Substitutions in a nanobody directed against a YlxR family protein

The target is a YlxR family protein from an Anaerolineae bacterium, possibly a single domain of the full protein.

Target sequence: MAKKKHIPQRTCIGCRTVKSKRDMIRIVRTPAQTLIIDSTGKANGRGVYVCTETQCLEKGLKKERLAQALKITPSDEVVAQLFRSVHDELSKA

The site is largely helical. It comprises the nonpolar residues Leu57, Leu61, Ala80, Phe83, Val86 and Leu90, the polar or charged residues Thr54, Glu58, Arg84, His87 and Ser91, and, in loops, Thr52, Lys62 and Ala93. The binder is a 114-residue nanobody (VHH) that meets this surface with its three CDR loops and part of its framework.

Starting sequence: QVQLVESGGGLVQAGGSLRLSCAASGSTSGILFMGWYRQAPGKQRELVAAILGKELTYYADSVKGRFTLSRDNAKNTVYLQMNSLKPEDTAVYYCNVISRRNYWGQGTQVTVSS

Modelled complex:
């Protein structure tokens, strides 16, 4: 069965596989050069997607992978805040 | 459902070491995060160290080089080896596991005397 046009697909930066974006979280580099989780899809900035599966998150949240995908050299503090934000997002029921 | 059993806390002199352990049981196949938070009196709970999956580890700046998180996958157990302890490490340490839900241990007291 063909997928409907209104469910866009994106490449996961963890596994490099194209999947439905509803199965992913969006990480956005804001104009202020911070990294946030964008649950609305409306945040301004460069965005990437990662599946909410262990292997995808493990690869996608590495400093080097984030730097390449988001065109940023994140500090340890920025990566730490992102790690905590992912933790918070995944703890929502 | 995930059940967490913490152990290893106690009283130790500054410069000493402790090893915390947290064993997870129950529905453990979907675990994403395992790790440790701590909370000192009058302060917010803070992430100390966490492992996502098998290899992605994170440490707070205040503990880097002194604390080591390791995981025994066969036992679904994480360990926090705490070396070169300082009085500011005094806190209740909480095991944390995220799978389908966010699970917390009951907390174990670590007290570092000067």
């Amino acid at each position: 069965m063909a997928k409907k046009k209104h469910i866009p697909q994106r490449t996961c930066i963890g596994c490099r596989t194209v999947k439905s974006k509803r199965d992913m979280i969006r990480i956005v580099r804001t104009p202020a050069q911070t990294l946030i989780i964008d649950s609305t899809g409306k945040a301004n900035g460069r965005g990437v997607y990662v599946c909410t599966e262990t292997q995808c998150l493990e690869k996608g949240l590495k400093k080097e992978r984030l730097a390449q995908a988001l065109k940023i050299t994140p500090s340890d503090e920025v990566v730490a805040q992102l790690f905590r934000s992912v933790h918070d997002e995944l703890s929502k029921a | 459902q995930v059940q967490l059993v913490e152990s290893g806390g106690g009283l130790v002199q500054a410069g000493g070491s402790l090893r915390l352990s947290c064993a997870a049981s129950g529905s453990t196949s979907g675990i994403l995060f395992m790790g440790w938070y701590r909370q000192a009196p009058g302060k917010q709970r803070e992430l100390v160290a966490a492992i996502l999956g098998k290899e992605l580890t994170y440490y707070a700046d205040s503990v880097k080089g002194r604390f080591t998180l390791s995981r025994d996958n066969a036992k679904n157990t994480v360990y926090l080896q705490m070396n070169s302890l300082k009085p500011e490490d005094t806190a209740v340490y909480y095991c944390n596991v995220i799978s389908r839900r966010n699970y917390w241990g009951q907390g174990t007291q670590v007290t570092v005397s000067s």

Residues are numbered sequentially along each chain, not by an antibody scheme. Every substitution is in the binder, and each design is built on and compared with the best one so far, called the reference. All structures and outcomes here come from computation, and none is a laboratory measurement.

Design 1. I98P comes out behind in the prediction. In the starting design, Ile98 of CDR3 rests against the target's His87 and Leu90, but with proline the nanobody cannot be placed reliably. Proline offers less nonpolar reach and restricts the backbone, and either could disturb this contact. Ile98 stays.

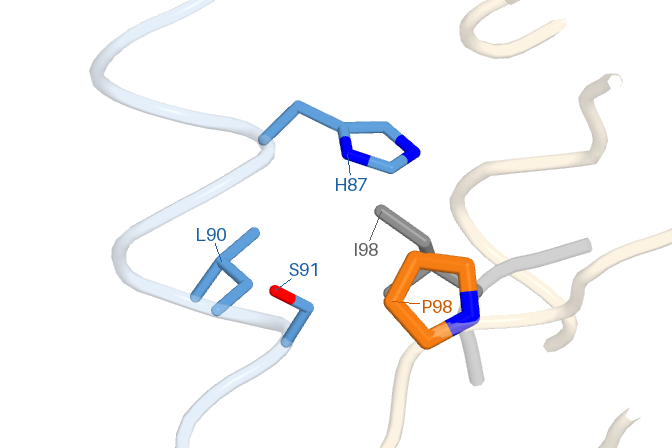
I98P beside target His87, Leu90 and Ser91, with the old side chain in gray, the new one in orange and target residues in blue. Each close-up shows one of several predicted models, with close polar atoms joined by dashes; the discussion ignores those that don't recur across predictions.

Design 2. I31V is predicted to be tolerated, with no clear change. Ile31 of CDR1 only grazes the target's Thr54, whereas Val31 forms a backbone hydrogen bond to it. Meanwhile the binder's Phe33 loses contact with target Leu90. The deleted methyl group seems to matter little at this peripheral position, and the starting design remains the reference.

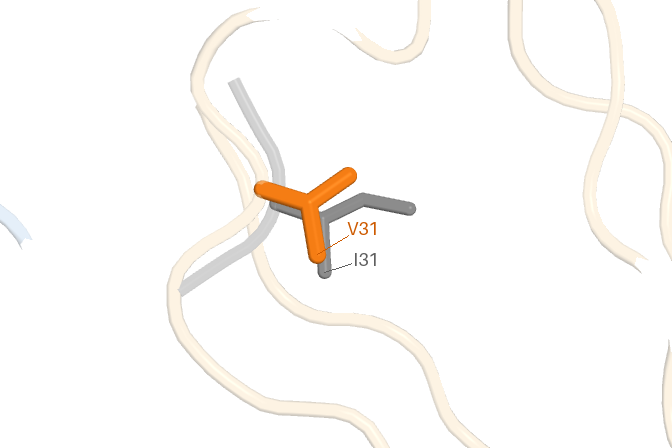
I31V, with no target residue near enough to be drawn.

Design 3. L52R+E55Y gives a large predicted loss. In the reference CDR2, Leu52 lies against the target's Leu57, Glu58 and Phe83, while Glu55 forms a backbone hydrogen bond to target Glu58 and a salt bridge with Lys62. The variant yields no dependable model of the complex. Burying an arginine among nonpolar groups is a plausible cause, but the tyrosine may also contribute. Neither substitution is kept.

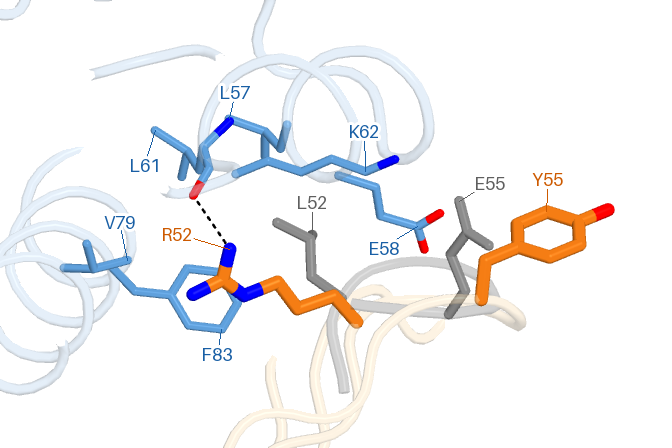
L52R+E55Y with target Leu57, Glu58, Leu61, Lys62 and Phe83.

Design 4. L32I+E55T comes out ahead in the prediction. Leu32 of CDR1 touches the target's Glu53 and Thr54, whereas Ile32 leans on Leu90, a better chemical match for an aliphatic side chain. Thr55 gives up the salt bridge with target Lys62 but keeps the backbone hydrogen bond to Glu58 and adds a second hydrogen bond to that residue. It also removes a negative charge that sat close to this glutamate. Either substitution could account for the gain, and both are carried into the new reference.

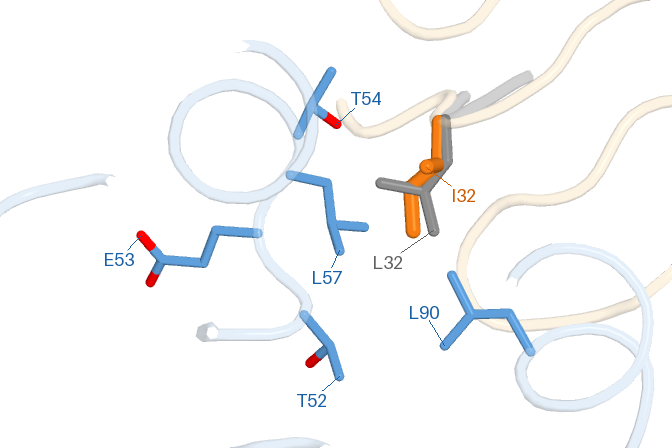
L32I with target Thr52, Glu53, Thr54, Leu57 and Leu90.

Design 5. I32Y is predicted to be severely damaging. Ile32 packs against the target's Leu90, and with tyrosine in its place the binder's position becomes uncertain. The space beside Leu90 may be too tight for a rigid aromatic ring with a polar tip. Ile32 is retained.

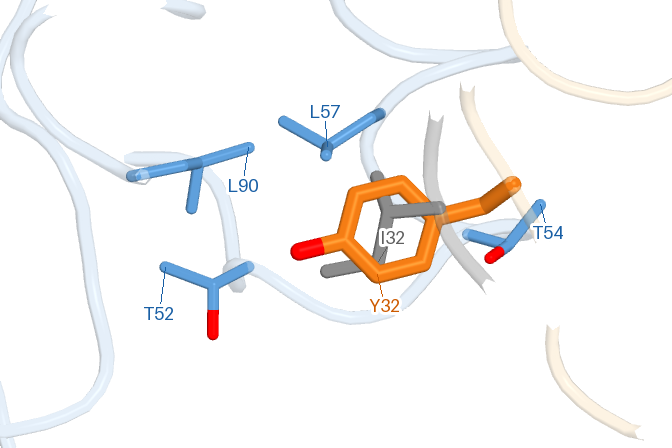
I32Y with target Thr52, Thr54, Leu57 and Leu90.

Design 6. With I31Q+K54R, computed binding goes down. In the reference, binder residues 31 and 54 hydrogen-bond through the backbone to the target's Thr54 and Glu58, respectively, and both bonds survive. Two more distant contacts disappear: framework Leu47 with target His87, and Ile98 with target Ser91. This suggests a small shift of the whole binder, though the contacts do not show which substitution is responsible. Both are discarded.

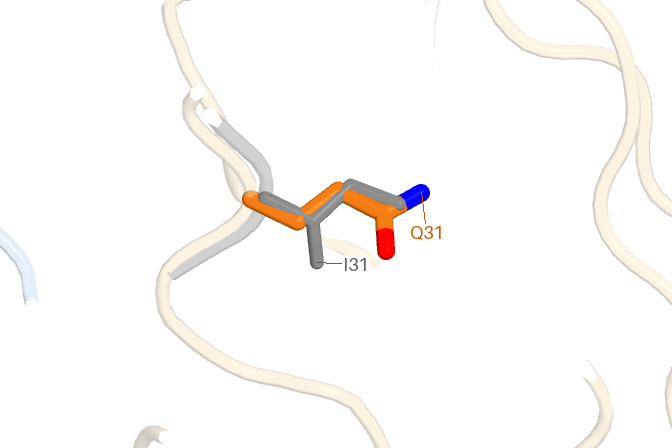
I31Q, shown without target residues because none lies close enough.

Design 7. I32Y+T57M falls far behind in the prediction. The reference has Ile32 on the target's Leu90 and Thr57 of CDR2 just brushing Phe83, while the variant has no reliable binding mode. I32Y alone has a similar effect in design 5, so the tyrosine is enough to explain the result and the methionine cannot be judged. The reference is unchanged.

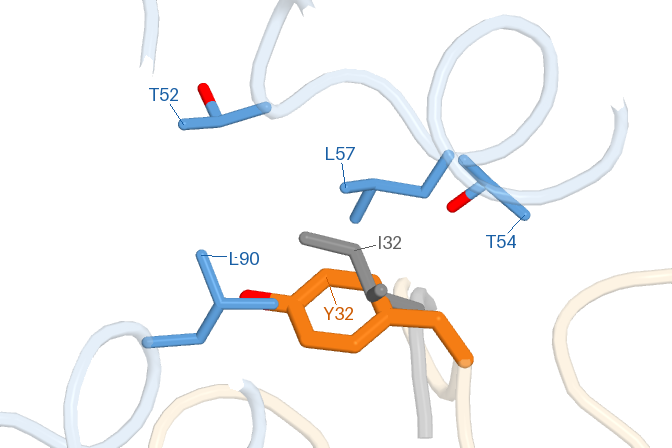
I32Y from the paired substitution, with target Thr52, Thr54, Leu57 and Leu90.

Design 8. F33Y is computed to be highly unfavorable. Phe33 of CDR1 sits at the center of the interface, against the target's Phe83, Val86, His87 and Leu90. Adding a single hydroxyl leaves the model unable to settle on a docked arrangement. The likely reason is that this snug, mostly nonpolar site offers the hydroxyl neither room nor a well-placed partner. Phe33 stays.

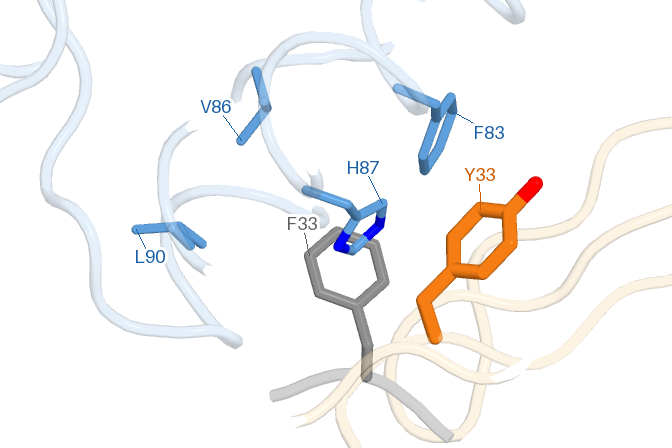
F33Y with target Phe83, Val86, His87 and Leu90.

Design 9. I32S results in a predicted loss. Ser32 touches the target's Thr54 instead of Leu90. The binder also loses the backbone hydrogen bond from Ile31 to target Thr54, the contact of Phe33 with Val86, and that of Leu47 with His87. Serine appears too small and polar to hold CDR1 against Leu90. Taken with the tyrosine result, this points to a medium-sized aliphatic residue, and Ile32 is kept.

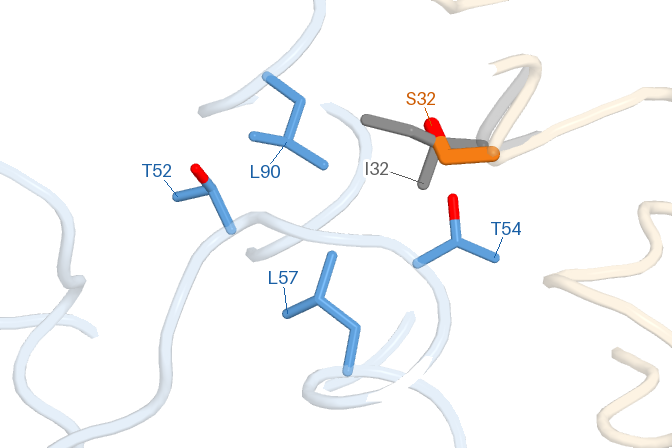
I32S with target Thr52, Thr54, Leu57 and Leu90.

Design 10. I98L leaves computed binding about the same. Leucine covers the same target residues as isoleucine: His87, Leu90 and Ser91. Elsewhere, the binder's Leu56 reaches target Lys62, and its Lys64 forms a salt bridge with Asp76. Against that, hydrogen bonds from Ile31 to target Thr54 and from Tyr37 to His87 are lost, as is the contact of Phe33 with Leu90. Position 98 seems to accept either isomer, in contrast to proline, but with no gain the reference keeps Ile98.

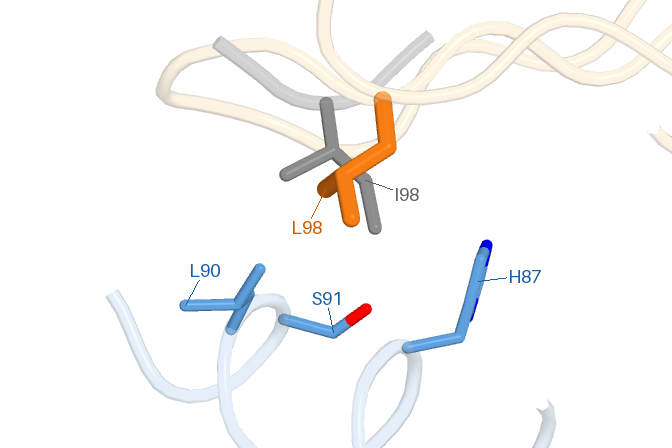
I98L with target His87, Leu90 and Ser91.

Design 11. With L52F, computed binding drops sharply. Leu52 fits among the target's Leu57, Glu58 and Phe83, and the phenylalanine variant cannot be docked with confidence. Because the replacement is also nonpolar, size or shape is the probable problem, which would also fit the loss with the long arginine in design 3. Leu52 remains.

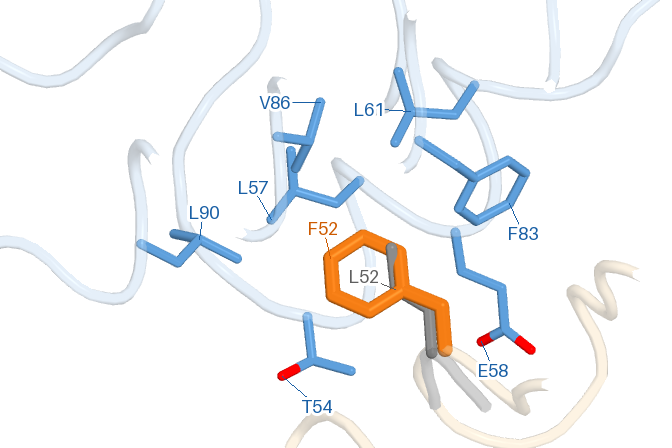
L52F with target Leu57, Glu58, Leu61, Phe83, Val86 and Leu90.

Design 12. I32W causes a large predicted loss. Where Ile32 rests on the target's Leu90, tryptophan leaves no trustworthy structure to examine. Two large aromatic residues now behave alike here, supporting the inference that space is limited. The substitution is dropped.

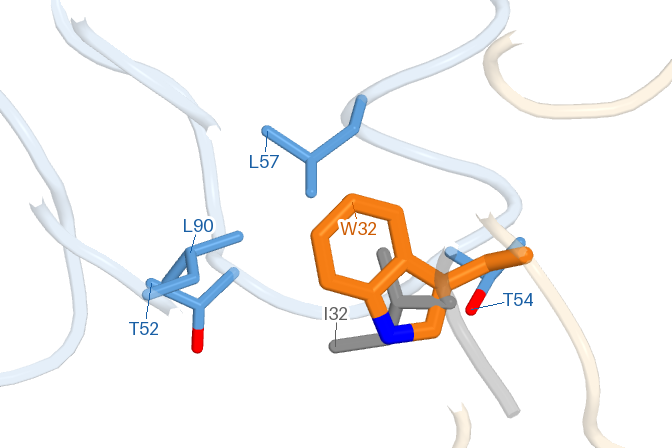
I32W with target Thr52, Thr54, Leu57 and Leu90.

Design 13. T57I is predicted to be advantageous. Like threonine, isoleucine makes only marginal contact with the target's Phe83. Nearby in CDR2, Thr55 now packs against target Glu58, while Leu56 loses contact with Phe83. Isoleucine keeps the β-branch while replacing the hydroxyl with a nonpolar group, and may subtly reposition the loop, but the contacts do not clearly explain the gain. This design becomes the reference.

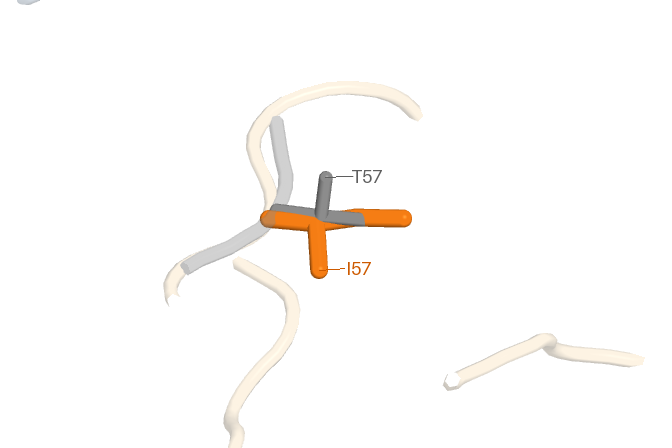
T57I, with no target residue within drawing distance.

Design 14. N102Q brings a predicted gain. Asn102 of CDR3 lies against the target's Ser91, which the longer glutamine hardly reaches. The binder's Leu56 regains its contact with target Phe83, and its Asn96 loses a hydrogen bond to His87. Since the direct contact diminishes, the benefit may be indirect, perhaps a better seating of CDR2. Gln102 is carried forward in the new reference.

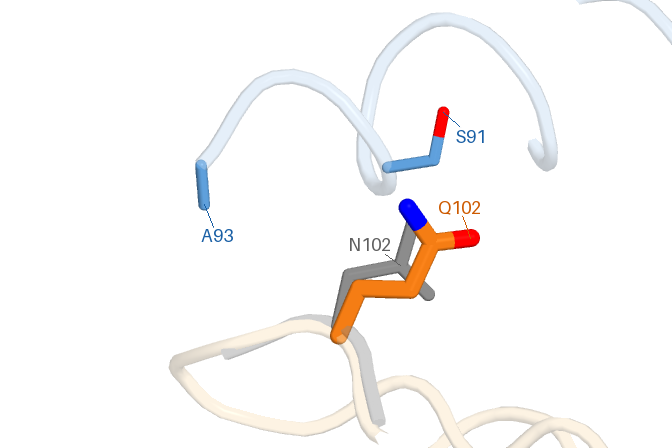
N102Q with target Ser91 and Ala93.

Design 15. L56R is predicted to be strongly damaging. Leu56 of CDR2 spans the target's Glu58, Leu61 and Phe83, and with arginine the placement of the binder is unreliable. Although an arginine could in principle pair with Glu58, it would bring charge against two nonpolar residues and near the target's Lys62, which probably outweighs any attraction. Leu56 is retained.

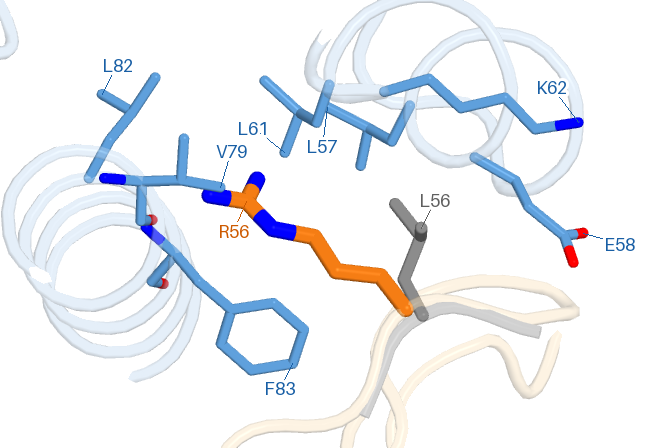
L56R laid onto the reference pose, with target Leu57, Glu58, Leu61, Lys62 and Phe83.

Design 16. A50E comes out far behind in the prediction. Ala50 of CDR2 sits directly on the target's Phe83, whereas glutamate only skims Phe83, Arg84 and His87. The binder's Tyr37 and Leu47 both lose their packing on target His87, and its Tyr58 leaves Arg84. Binder Asp61 also approaches the like-charged target Glu77, and a restored hydrogen bond from Asn96 to His87 does not compensate. The larger, charged side chain appears to wedge the surfaces apart, so Ala50 stays.

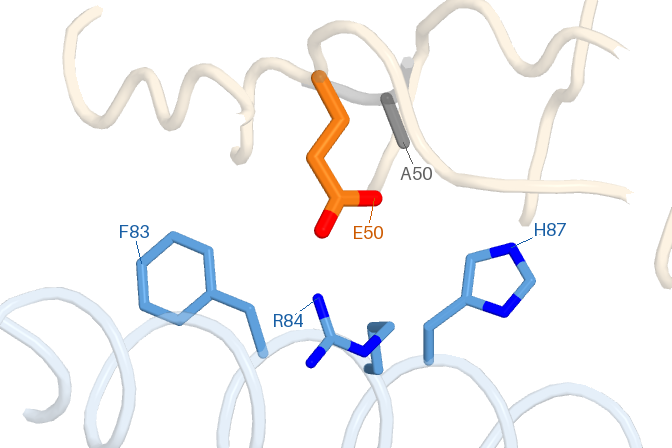
A50E with target Phe83, Arg84 and His87.

Design 17. T55V+R100S is computed to be unfavorable. Val55 still packs against the target's Glu58 but makes neither of the hydrogen bonds seen with Thr55. In CDR3, residue 100 has only a glancing contact with target Ala93, whether arginine or serine. Valine resembles threonine in shape but lacks the hydroxyl, so the lost bonds are the more evident explanation, although an effect of R100S cannot be excluded. Neither is adopted.

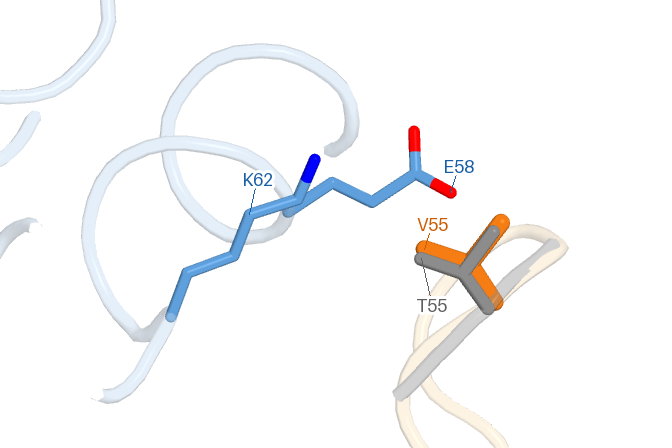
T55V with target Glu58 and Lys62.

The best design overall is design 14, which carries L32I+E55T+T57I+N102Q. It comes out far ahead of the start in the prediction, and its interface is modelled with confidence.

Final sequence: QVQLVESGGGLVQAGGSLRLSCAASGSTSGIIFMGWYRQAPGKQRELVAAILGKTLIYYADSVKGRFTLSRDNAKNTVYLQMNSLKPEDTAVYYCNVISRRQYWGQGTQVTVSS

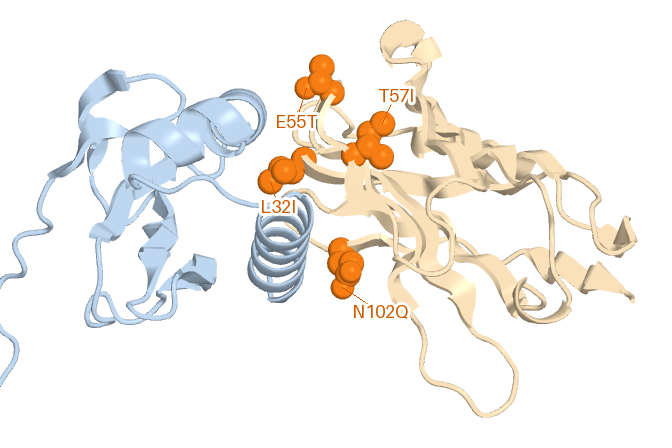
The final complex, with the target in pale blue, the binder in pale orange and side chains that differ from the start as orange spheres.

The predictions favor a binder that covers the target's nonpolar patch with closely sized side chains. Phe33 lies against Phe83, Val86 and His87, the small Ala50 sits on Phe83, and Leu52 and Leu56 extend the cover to Leu57 and Leu61. Medium aliphatic residues suit the region around target Leu90: isoleucine at position 32, and isoleucine or leucine at 98. The binder's Tyr37, Leu47 and Tyr58 complete the packing around target His87, Arg84 and Ala80, although none of them is varied here.

At the polar rim, the favored arrangement has backbone hydrogen bonds from binder positions 31, 54 and 55 to target Thr54 and Glu58. An uncharged hydrogen-bonding residue such as threonine seems to suit position 55, though it is only tested alongside other substitutions. Ile57 and Gln102 help in the prediction despite little direct contact. The predictions argue against large aromatic residues at 32 or 52, serine at 32, a hydroxyl on the ring at 33, proline at 98, and charged side chains at 50 or 56, where the binder meets Phe83.